A tryptophan, the only one at the binding site, lies on a strand of the target, a mitochondrial glycoprotein family protein from flowering plants (Mesangiospermae). Nearby strands and loops complete the surface facing a 64-residue, three-helix minibinder. All structures and outcomes here are computed, with predicted complexes judged at their interface and nothing measured.

Target sequence: MRKATVDGHILRVLRNEIQYESEYAPPKEPVKEYKSFTKLYTVEDCPGEQWIKLNSFDDDESIKIEATMFDGATENIKKNGEEEMELHISLIVDVKKKDDSSTLQFVCSAWPDRLEVQKVYCIGSNEMHNLPYMGPDFNGDVRGDLRDSVYGFLEDRGIDEDLAAFLHEYITNKDRAELIRWMNKVKSFVET

Starting binder sequence: SSPVRWARVFLWRLGLADPENQELIENFFKVAEKLESLSELFRIVDVVRKLGSPEEIVEYLKSL

Co-folded model of the target and the binder:
């Protein structure tokens, strides 16, 4: 039973790891809503998918936010001189007015304590075949009142550093849940 | 669709959103239009990142 002996070892390791992750630092029940002062967002999270969606609808506009799992990191030097790695979350934010076929789309980065705008552009219903002009590089080329107005526009809709912190907490939890899910899938395969 | 929206972002981030890459861009959108989930797109982007030339990328995309 050499195959069964090897498979038994893998199963034992997986069982112990699953138990450790589930008992020592269990994933929390995923939050289904995010509330800011101005907007309520419903969270859509499909197990096994490497992204989540937040939606808000009101009388005047709909907002759709799509956020990735962690997709990058940068080294940050704290003011006390210590080095830390900051994890990155990518966002696309769509704002669509009730009576308009156009969508204002924002490409953003969520860091643990801040949300950064990378690109802002409009997408019309008839631009599906071409790359739109995606505007100037927002951090390098957009300054002054325009920069402040764009950040203010997002803040009024609850898309700010508080959202960034929420996403980091949410995605950290989802990352743990997906790890356990993955281990269970591998274990199930080996057991059959 | 979400894969099509993110396809624009990835083409921009990978430095592939250039008129000289027209065939690559067209095939990338054709693939993205067929995808049912954004996670499928992420897997494809991971492969594209590892390929060394636009020609290799086009060949890969056409195989999908």
């Amino acid at each position: 039973m050499r195959k069964a002996t090897v498979d038994g070892h893998i199963l034992r390791v997986l069982r112990n790891e699953i138990q450790y992750e589930s008992e020592y630092a269990p994933p929390k029940e995923p939050v289904k809503e995010y509330k800011s002062f101005t907007k309520l967002y419903t969270v859509e999270d499909c197990p096994g998918e490497q992204w989540i969606k937040l939606n808000s609808f009101d009388d005047d506009e709909s907002i759709k936010i799509e956020a990735t799992m962690f997709d990058g990191a940068t080294e940050n030097i704290k003011k006390n001189g210590e080095e830390e790695m900051e994890l990155h979350i990518s966002l696309i934010v769509d704002v669509k007015k009730k009576d308009d076929s156009s969508t204002l789309q924002f490409v953003c980065s969520a860091w643990p304590d801040r949300l950064e705008v990378q690109k802002v552009y409009c997408i019309g219903s008839n631009e599906m075949h071409n790359l739109p002009y995606m505007g100037p590089d927002f951090n390098g080329d957009v300054r002054g009142d325009l920069r402040d107005s764009v950040y203010g526009f997002l803040e009024d809709r609850g898309i700010d550093e508080d959202l960034a912190a929420f996403l980091h907490e949410y995605i950290t939890n989802k990352d743990r849940a997906e790890l356990i899910r993955w281990m269970n899938k591998v274990k199930s395969f080996v057991e059959t | 669709s979400s894969p099509v929206r993110w396809a624009r972002v990835f083409l921009w981030r990978l430095g592939l959103a250039d008129p000289e890459n027209q065939e690559l861009i067209e095939n990338f959108f054709k693939v993205a239009e067929k995808l049912e989930s954004l996670s499928e797109l992420f897997r494809i982007v991971d492969v594209v990142r590892k390929l060394g030339s636009p020609e290799e990328i086009v060949e890969y995309l056409k195989s999908l």

The binder's first helix lies across the target's strands, with Trp6 against target Glu66, Thr68 and Ile92. Its second helix meets target Leu131, and its third reaches target Glu49, Gln50 and Trp51. Each candidate carries swaps in the binder and is compared with the parent sequence, the best design up to that point.

What does Arg5→Trp/Arg8→Ile do to the first helix?

The pair is computed to be strongly unfavorable and is dropped. Arg5 forms salt bridges with target Glu66 and Asp94, whereas tryptophan lies against Tyr121, Ile123 and Met128 instead. Position 8 trades target Ile123 and Leu131 for Met134 while keeping Pro132. Leaving the acidic patch may be costly, though neither swap is tested alone.

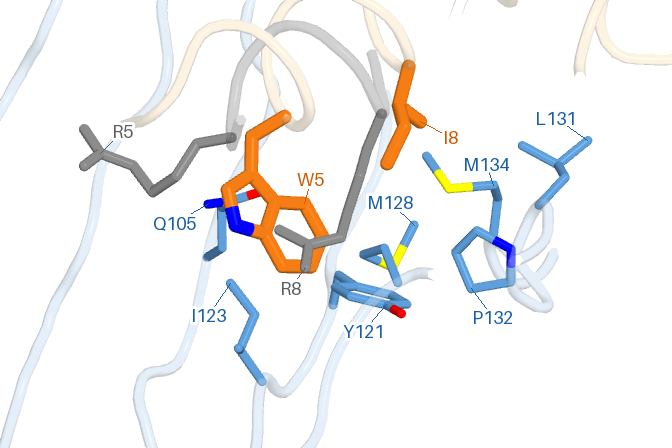
Arg5→Trp/Arg8→Ile near target Tyr121, Ile123 and Pro132, with old side chains gray, new ones orange and target residues blue. Only one of the repeated predictions is pictured each time, with dashes for its possible hydrogen bonds; a bond that most other predictions lack is treated as absent in the text.

How does Arg5→Asp/Arg8→Phe compare?

It is inferior by the score and is set aside. Aspartate replaces the salt bridges with a negative charge close to target Asp94, a likely repulsion. Phe8 settles against target Val107, Lys119, Tyr121 and Met134, but the whole binder shifts, and its Trp12 loses Lys119 and Met134.

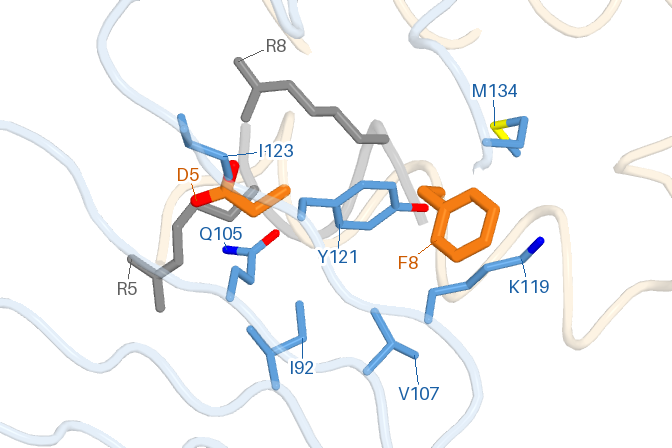
Arg5→Asp/Arg8→Phe with target Val107, Lys119, Tyr121 and Met134.

What comes of Leu41→Val/Lys50→Glu in the third helix?

The score is essentially unchanged, so the parent sequence stays. Neither binder position holds a steady contact with the target before or after, which probably explains why a smaller side chain and a reversed charge pass unnoticed.

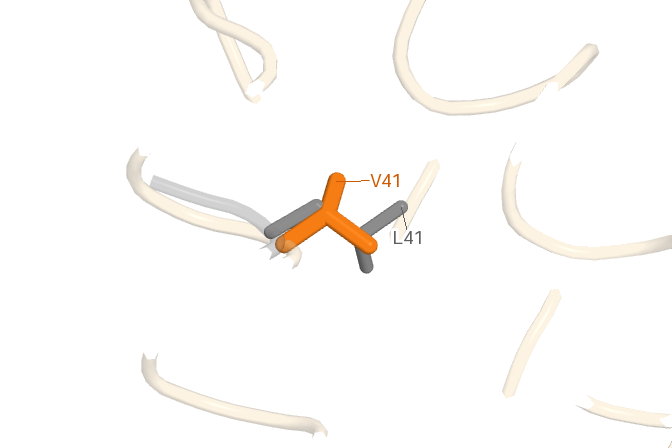
Leu41→Val, with no target residue near enough to be drawn.

What happens with Arg13→Lys/Leu38→Val?

This candidate is superior by the score and becomes the parent sequence. Lys13 only grazes target Ser90, to which arginine donates a hydrogen bond, and Val38 rests on target Trp51 as leucine does. Those contacts do not explain the gain, but a subtle reseating might. Binder Arg8 gains a hydrogen bond to target Gln105, Trp12 reaches Gln118 and Ala17 meets Leu131, although binder Phe29 leaves that leucine.

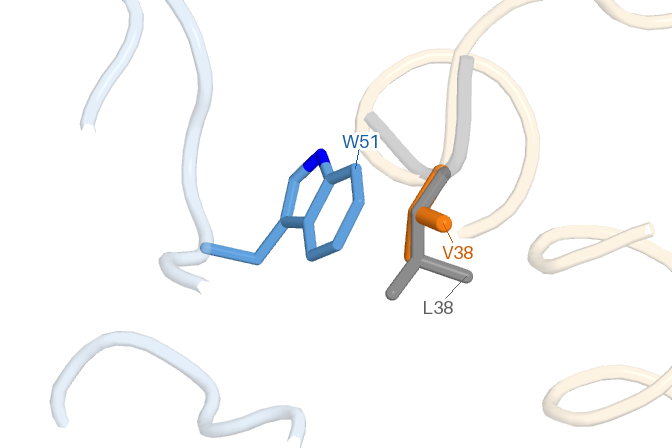
Leu38→Val beside target Trp51.

Where does Arg5→Met/Ala17→Gly lead?

It is computed to be neutral and is not kept. Methionine gives up the salt bridges but still lies along target Glu66 and Ile92, and adds Gln105. Gly17, in a binder loop, nearly loses target Leu131. A slender, flexible chain at position 5 may make up for the missing charge by packing well and by avoiding arginine's closeness to the positive target Lys64.

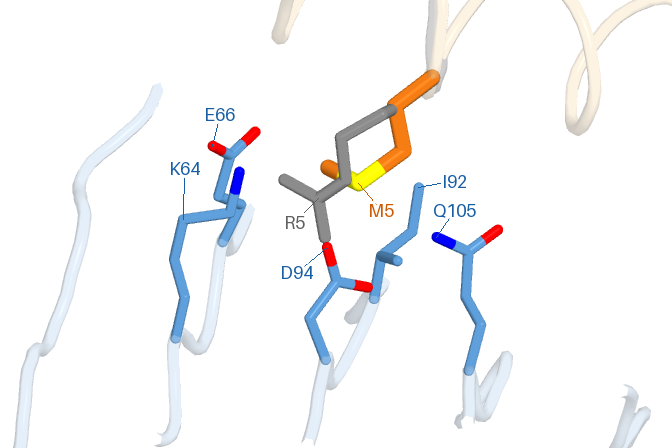
Arg5→Met among target Lys64, Glu66, Ile92, Asp94 and Gln105.

What is the effect of Arg8→Val alone?

The score shows no real difference, and the parent sequence stands. Arginine's hydrogen bonds to target Gln105 and the Asn130 backbone disappear, along with its contact with Tyr121. Valine fits against Leu131, Pro132 and Met134, while binder Phe29 and Glu33 pick up target His129. Nonpolar packing on this loop seems a fair exchange for the polar contacts.

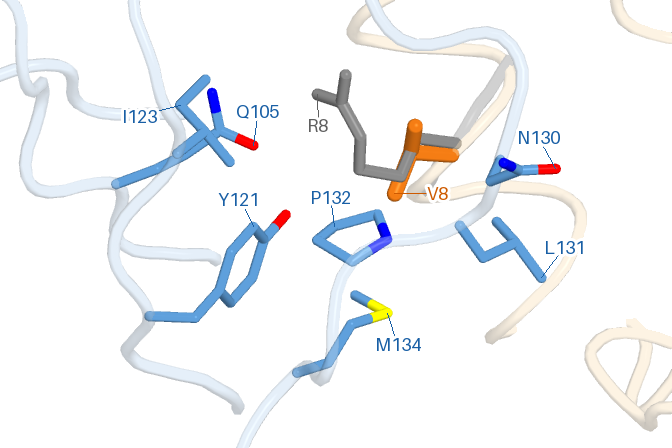
Arg8→Val with target Gln105, Asn130, Leu131, Pro132 and Met134.

How does the binder respond to Trp12→Phe/Phe42→Ile?

The candidate is level with the parent sequence and goes no further. Phe12 keeps target Lys119 and Met134 but not Gln118. Ile42 keeps target Gln50 while releasing Trp51 and Thr68. Together, the smaller hydrophobic side chains appear to cover enough of the surface.

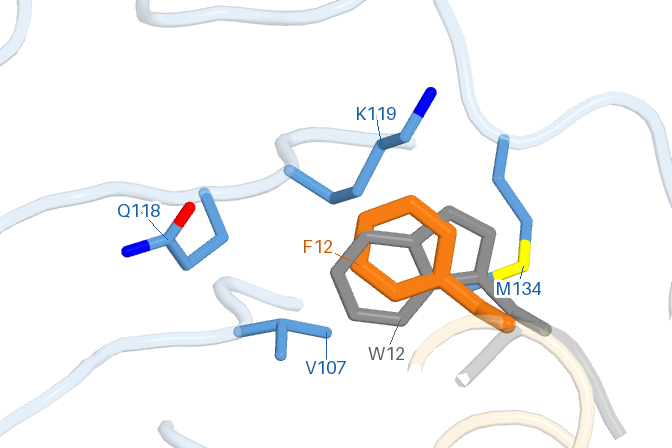
Trp12→Phe near target Gln118, Lys119 and Met134.

Does Ile25→Val, in the second helix, change the prediction?

Hardly at all, and isoleucine stays. Both side chains touch target Leu131, so the extra carbon of isoleucine seems to add little there.

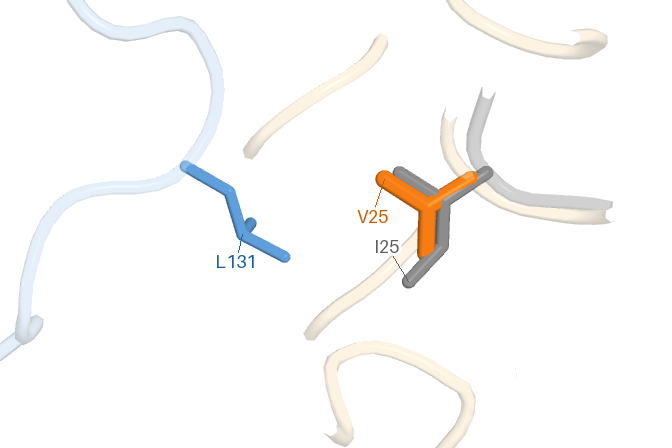
Ile25→Val beside target Leu131.

What about Ala17→Met/Val38→Leu?

The pair is computed to be neither favorable nor unfavorable, and is left behind. The longer Met17 touches target Pro132 in place of Leu131, and leucine returns to target Trp51. Binder Arg5 loses its packing and Arg8 its hydrogen bond to target Gln105, with no evident net cost. Trp51 appears to accept either aliphatic partner.

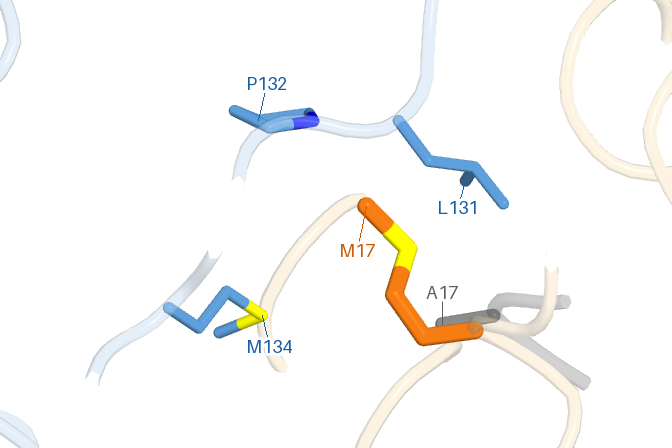
Ala17→Met with target Leu131, Pro132 and Met134.

How does Glu33→Gln/Ser39→Phe fare?

By the score it is far inferior, and it is discarded. Binder position 33 has only a glancing contact to lose, with target Asn130. Ser39, however, hydrogen-bonds to target Glu49 and the Gln50 backbone, which a phenyl ring cannot do. Phe39 merely leans on Gln50, and binder Ser37 and Phe42 also lose their hold on this loop. The serine swap is the likelier cause, though it is not isolated.

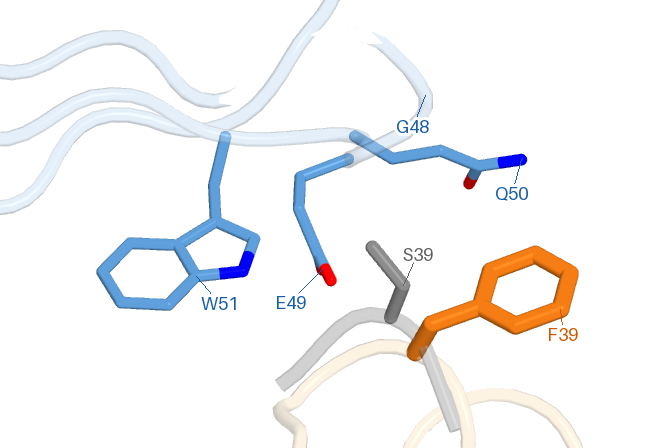
Ser39→Phe against target Glu49, Gln50 and Trp51.

What follows from Arg5→Gln/Val9→Leu?

The combination is computed to be unfavorable and is not adopted. Gln5 hydrogen-bonds to target Gln105 but loses both the salt bridges and the packing on Glu66 and Ile92, the latter of which methionine preserves. Leu9 touches target Ile92 and Val107 just as valine does. The losses at position 5 offer a plausible explanation, although crowding by leucine cannot be excluded.

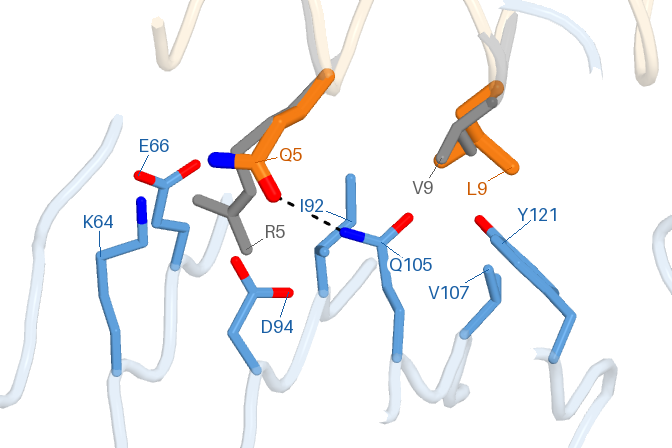
Arg5→Gln/Val9→Leu with target Glu66, Ile92, Gln105 and Val107.

How does Arg5→Lys perform by itself?

It is computed to be favorable and is carried into the parent sequence. Lysine keeps the salt bridges to target Glu66 and Asp94, still lies along Glu66 and Ile92, and now rests against Asp94 too. Unlike arginine, it does not bring its charge close to target Lys64. The compact amine probably serves the acidic pair with less repulsion.

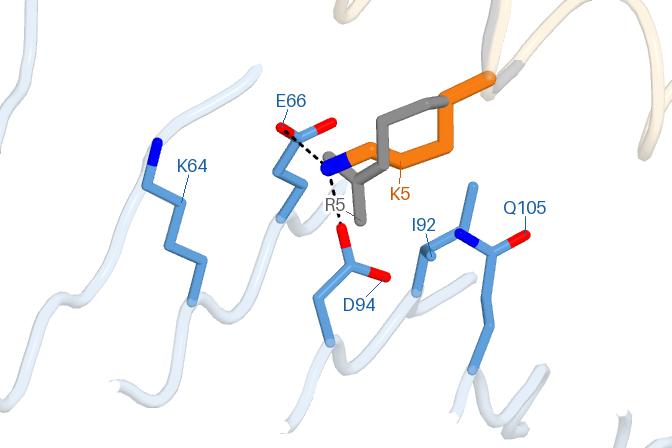
Arg5→Lys among target Lys64, Glu66, Ile92 and Asp94.

With Lys5 in place, what does Arg8→Val do?

It again ties by the score, so arginine remains. Valine retains target Leu131, Pro132 and Met134, shedding Tyr121, Ile123 and the hydrogen bond to the Asn130 backbone. This suggests that the hydrophobic loop contact is what matters most at position 8.

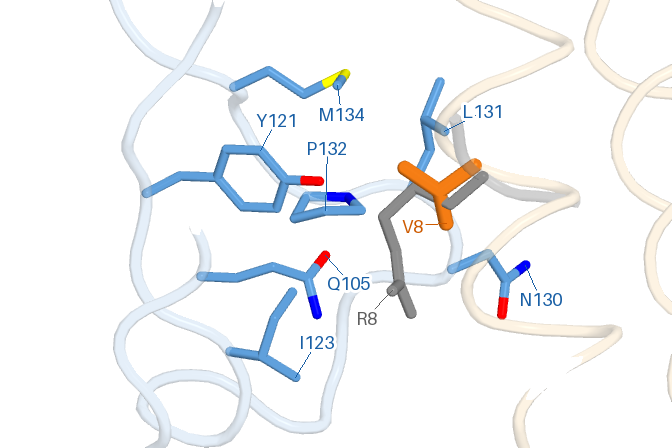
Arg8→Val with target Tyr121, Ile123, Leu131, Pro132 and Met134.

What is the result of Lys5→His/Trp12→Tyr?

The candidate is computed to be highly unfavorable and is rejected. Histidine, shorter and mostly uncharged, forms no salt bridge and only brushes target Ile92, Asp94 and Gln105. Tyr12 holds target Lys119 and Met134 without Gln118, as phenylalanine does in an earlier tie. That points toward position 5, though tyrosine's hydroxyl could contribute.

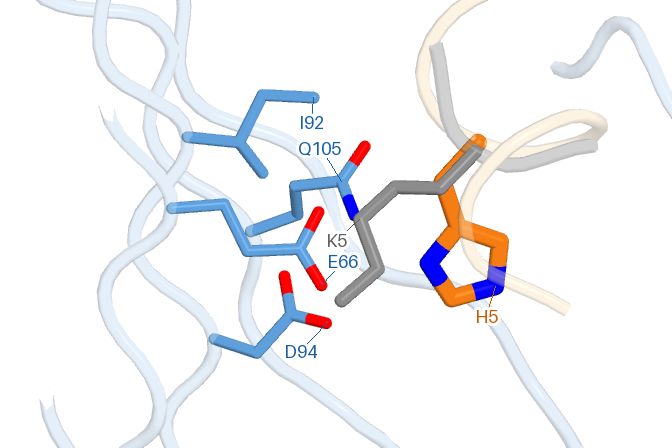
Lys5→His near target Glu66, Ile92, Asp94 and Gln105.

How does Arg8→Glu/Ala17→Leu turn out?

It is inferior by the score, leaving the parent sequence in place. Of arginine's partners on the target, Glu8 keeps only Pro132, and Leu17 moves from Leu131 to Met134. Binder Lys5 also stops packing against target Glu66 and Ile92. A short, charged carboxylate is probably a poor cover for the nonpolar loop, but the swaps cannot be separated.

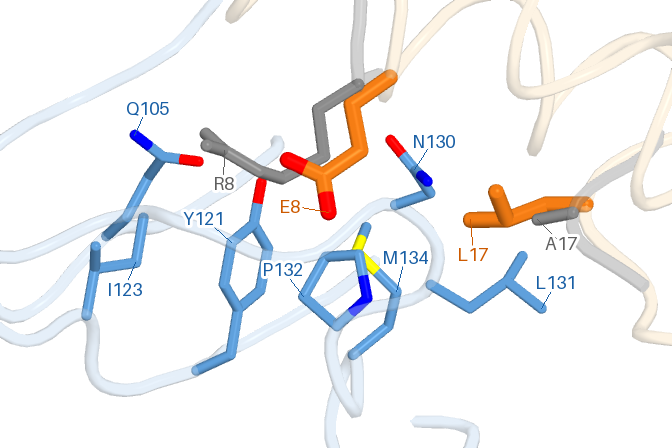
Arg8→Glu/Ala17→Leu with target Leu131, Pro132 and Met134.

What do the swaps Ser2→Asn/Val4→Trp bring?

They are inferior by a wide margin in the score, and neither is kept. Ser2 touches target Trp51 and hydrogen-bonds to Glu66, while asparagine scarcely reaches Glu66. Val4 has no steady partner, whereas Trp4 stacks against and hydrogen-bonds to target His129. Binder Lys5 loses packing on target Asp94, and Ser37 its bond to Glu49. The new contact apparently cannot offset these losses.

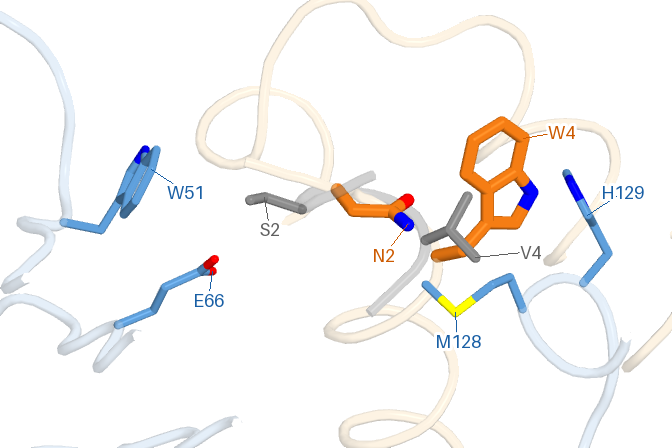
Ser2→Asn/Val4→Trp with target Trp51, Glu66 and His129.

What happens when the swaps are Arg8→Val/Phe42→Ile?

The pair is superior by the score and becomes the parent sequence. Val8 again covers target Leu131, Pro132 and Met134. Ile42 keeps target Gln50 and releases Thr68, while binder Arg43 gains a hydrogen bond to Gln50 and Ala17 leaves Leu131. Since Val8 alone ties on this same parent sequence, adding Ile42 makes the difference, perhaps by letting the third helix settle closer. It may need this context, as it brings no gain alongside Phe12.

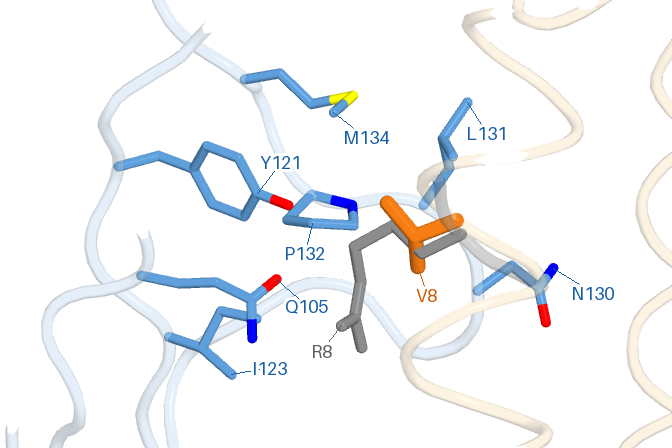
Arg8→Val with target Asn130, Leu131, Pro132 and Met134.

That candidate is the best overall. It carries Arg5→Lys/Arg8→Val/Arg13→Lys/Leu38→Val/Phe42→Ile, is far superior to the start by the score, and has a confidently predicted interface.

Final binder sequence: SSPVKWAVVFLWKLGLADPENQELIENFFKVAEKLESVSELIRIVDVVRKLGSPEEIVEYLKSL

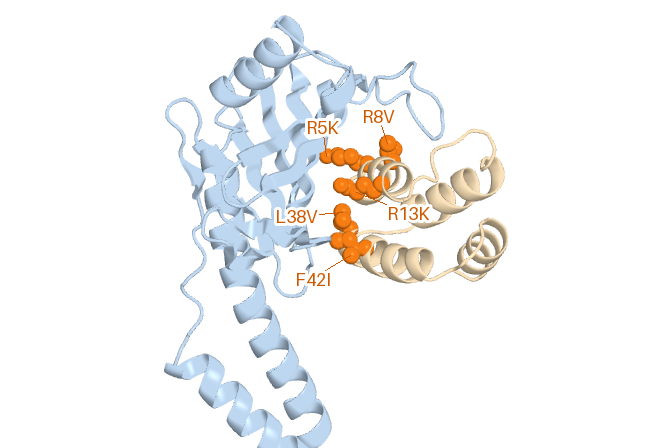
The final complex, with the target pale blue, the binder pale orange and side chains that differ from the start as orange spheres.

What, then, does this target want from a binder?

The predictions favor a long, flexible side chain at binder position 5, ideally lysine, lying along target Ile92 and pairing with Glu66 and Asp94. Beside it, Ser2 and Trp6 hydrogen-bond to target Glu66, Trp6 and Val9 cover the strands around Ile92, and Lys13 bonds to Ser90. Trp6 is never swapped, so its importance rests on contacts alone.

On the target's Leu131, Pro132 and Met134, the predictions favor nonpolar cover from binder Val8, Leu11, Ile25 and Phe29, with an aromatic ring at position 12 reaching Met134 and Lys119. At the other patch, they favor serines at binder positions 37 and 39 bonding to target Glu49, an aliphatic residue at 38 against Trp51, and Ile42 and Arg43 on Gln50.

The predictions weigh against rings or short polar side chains at position 5, an acid at 8, and larger replacements for Ser2 or Ser39, although each of these warnings comes from paired swaps.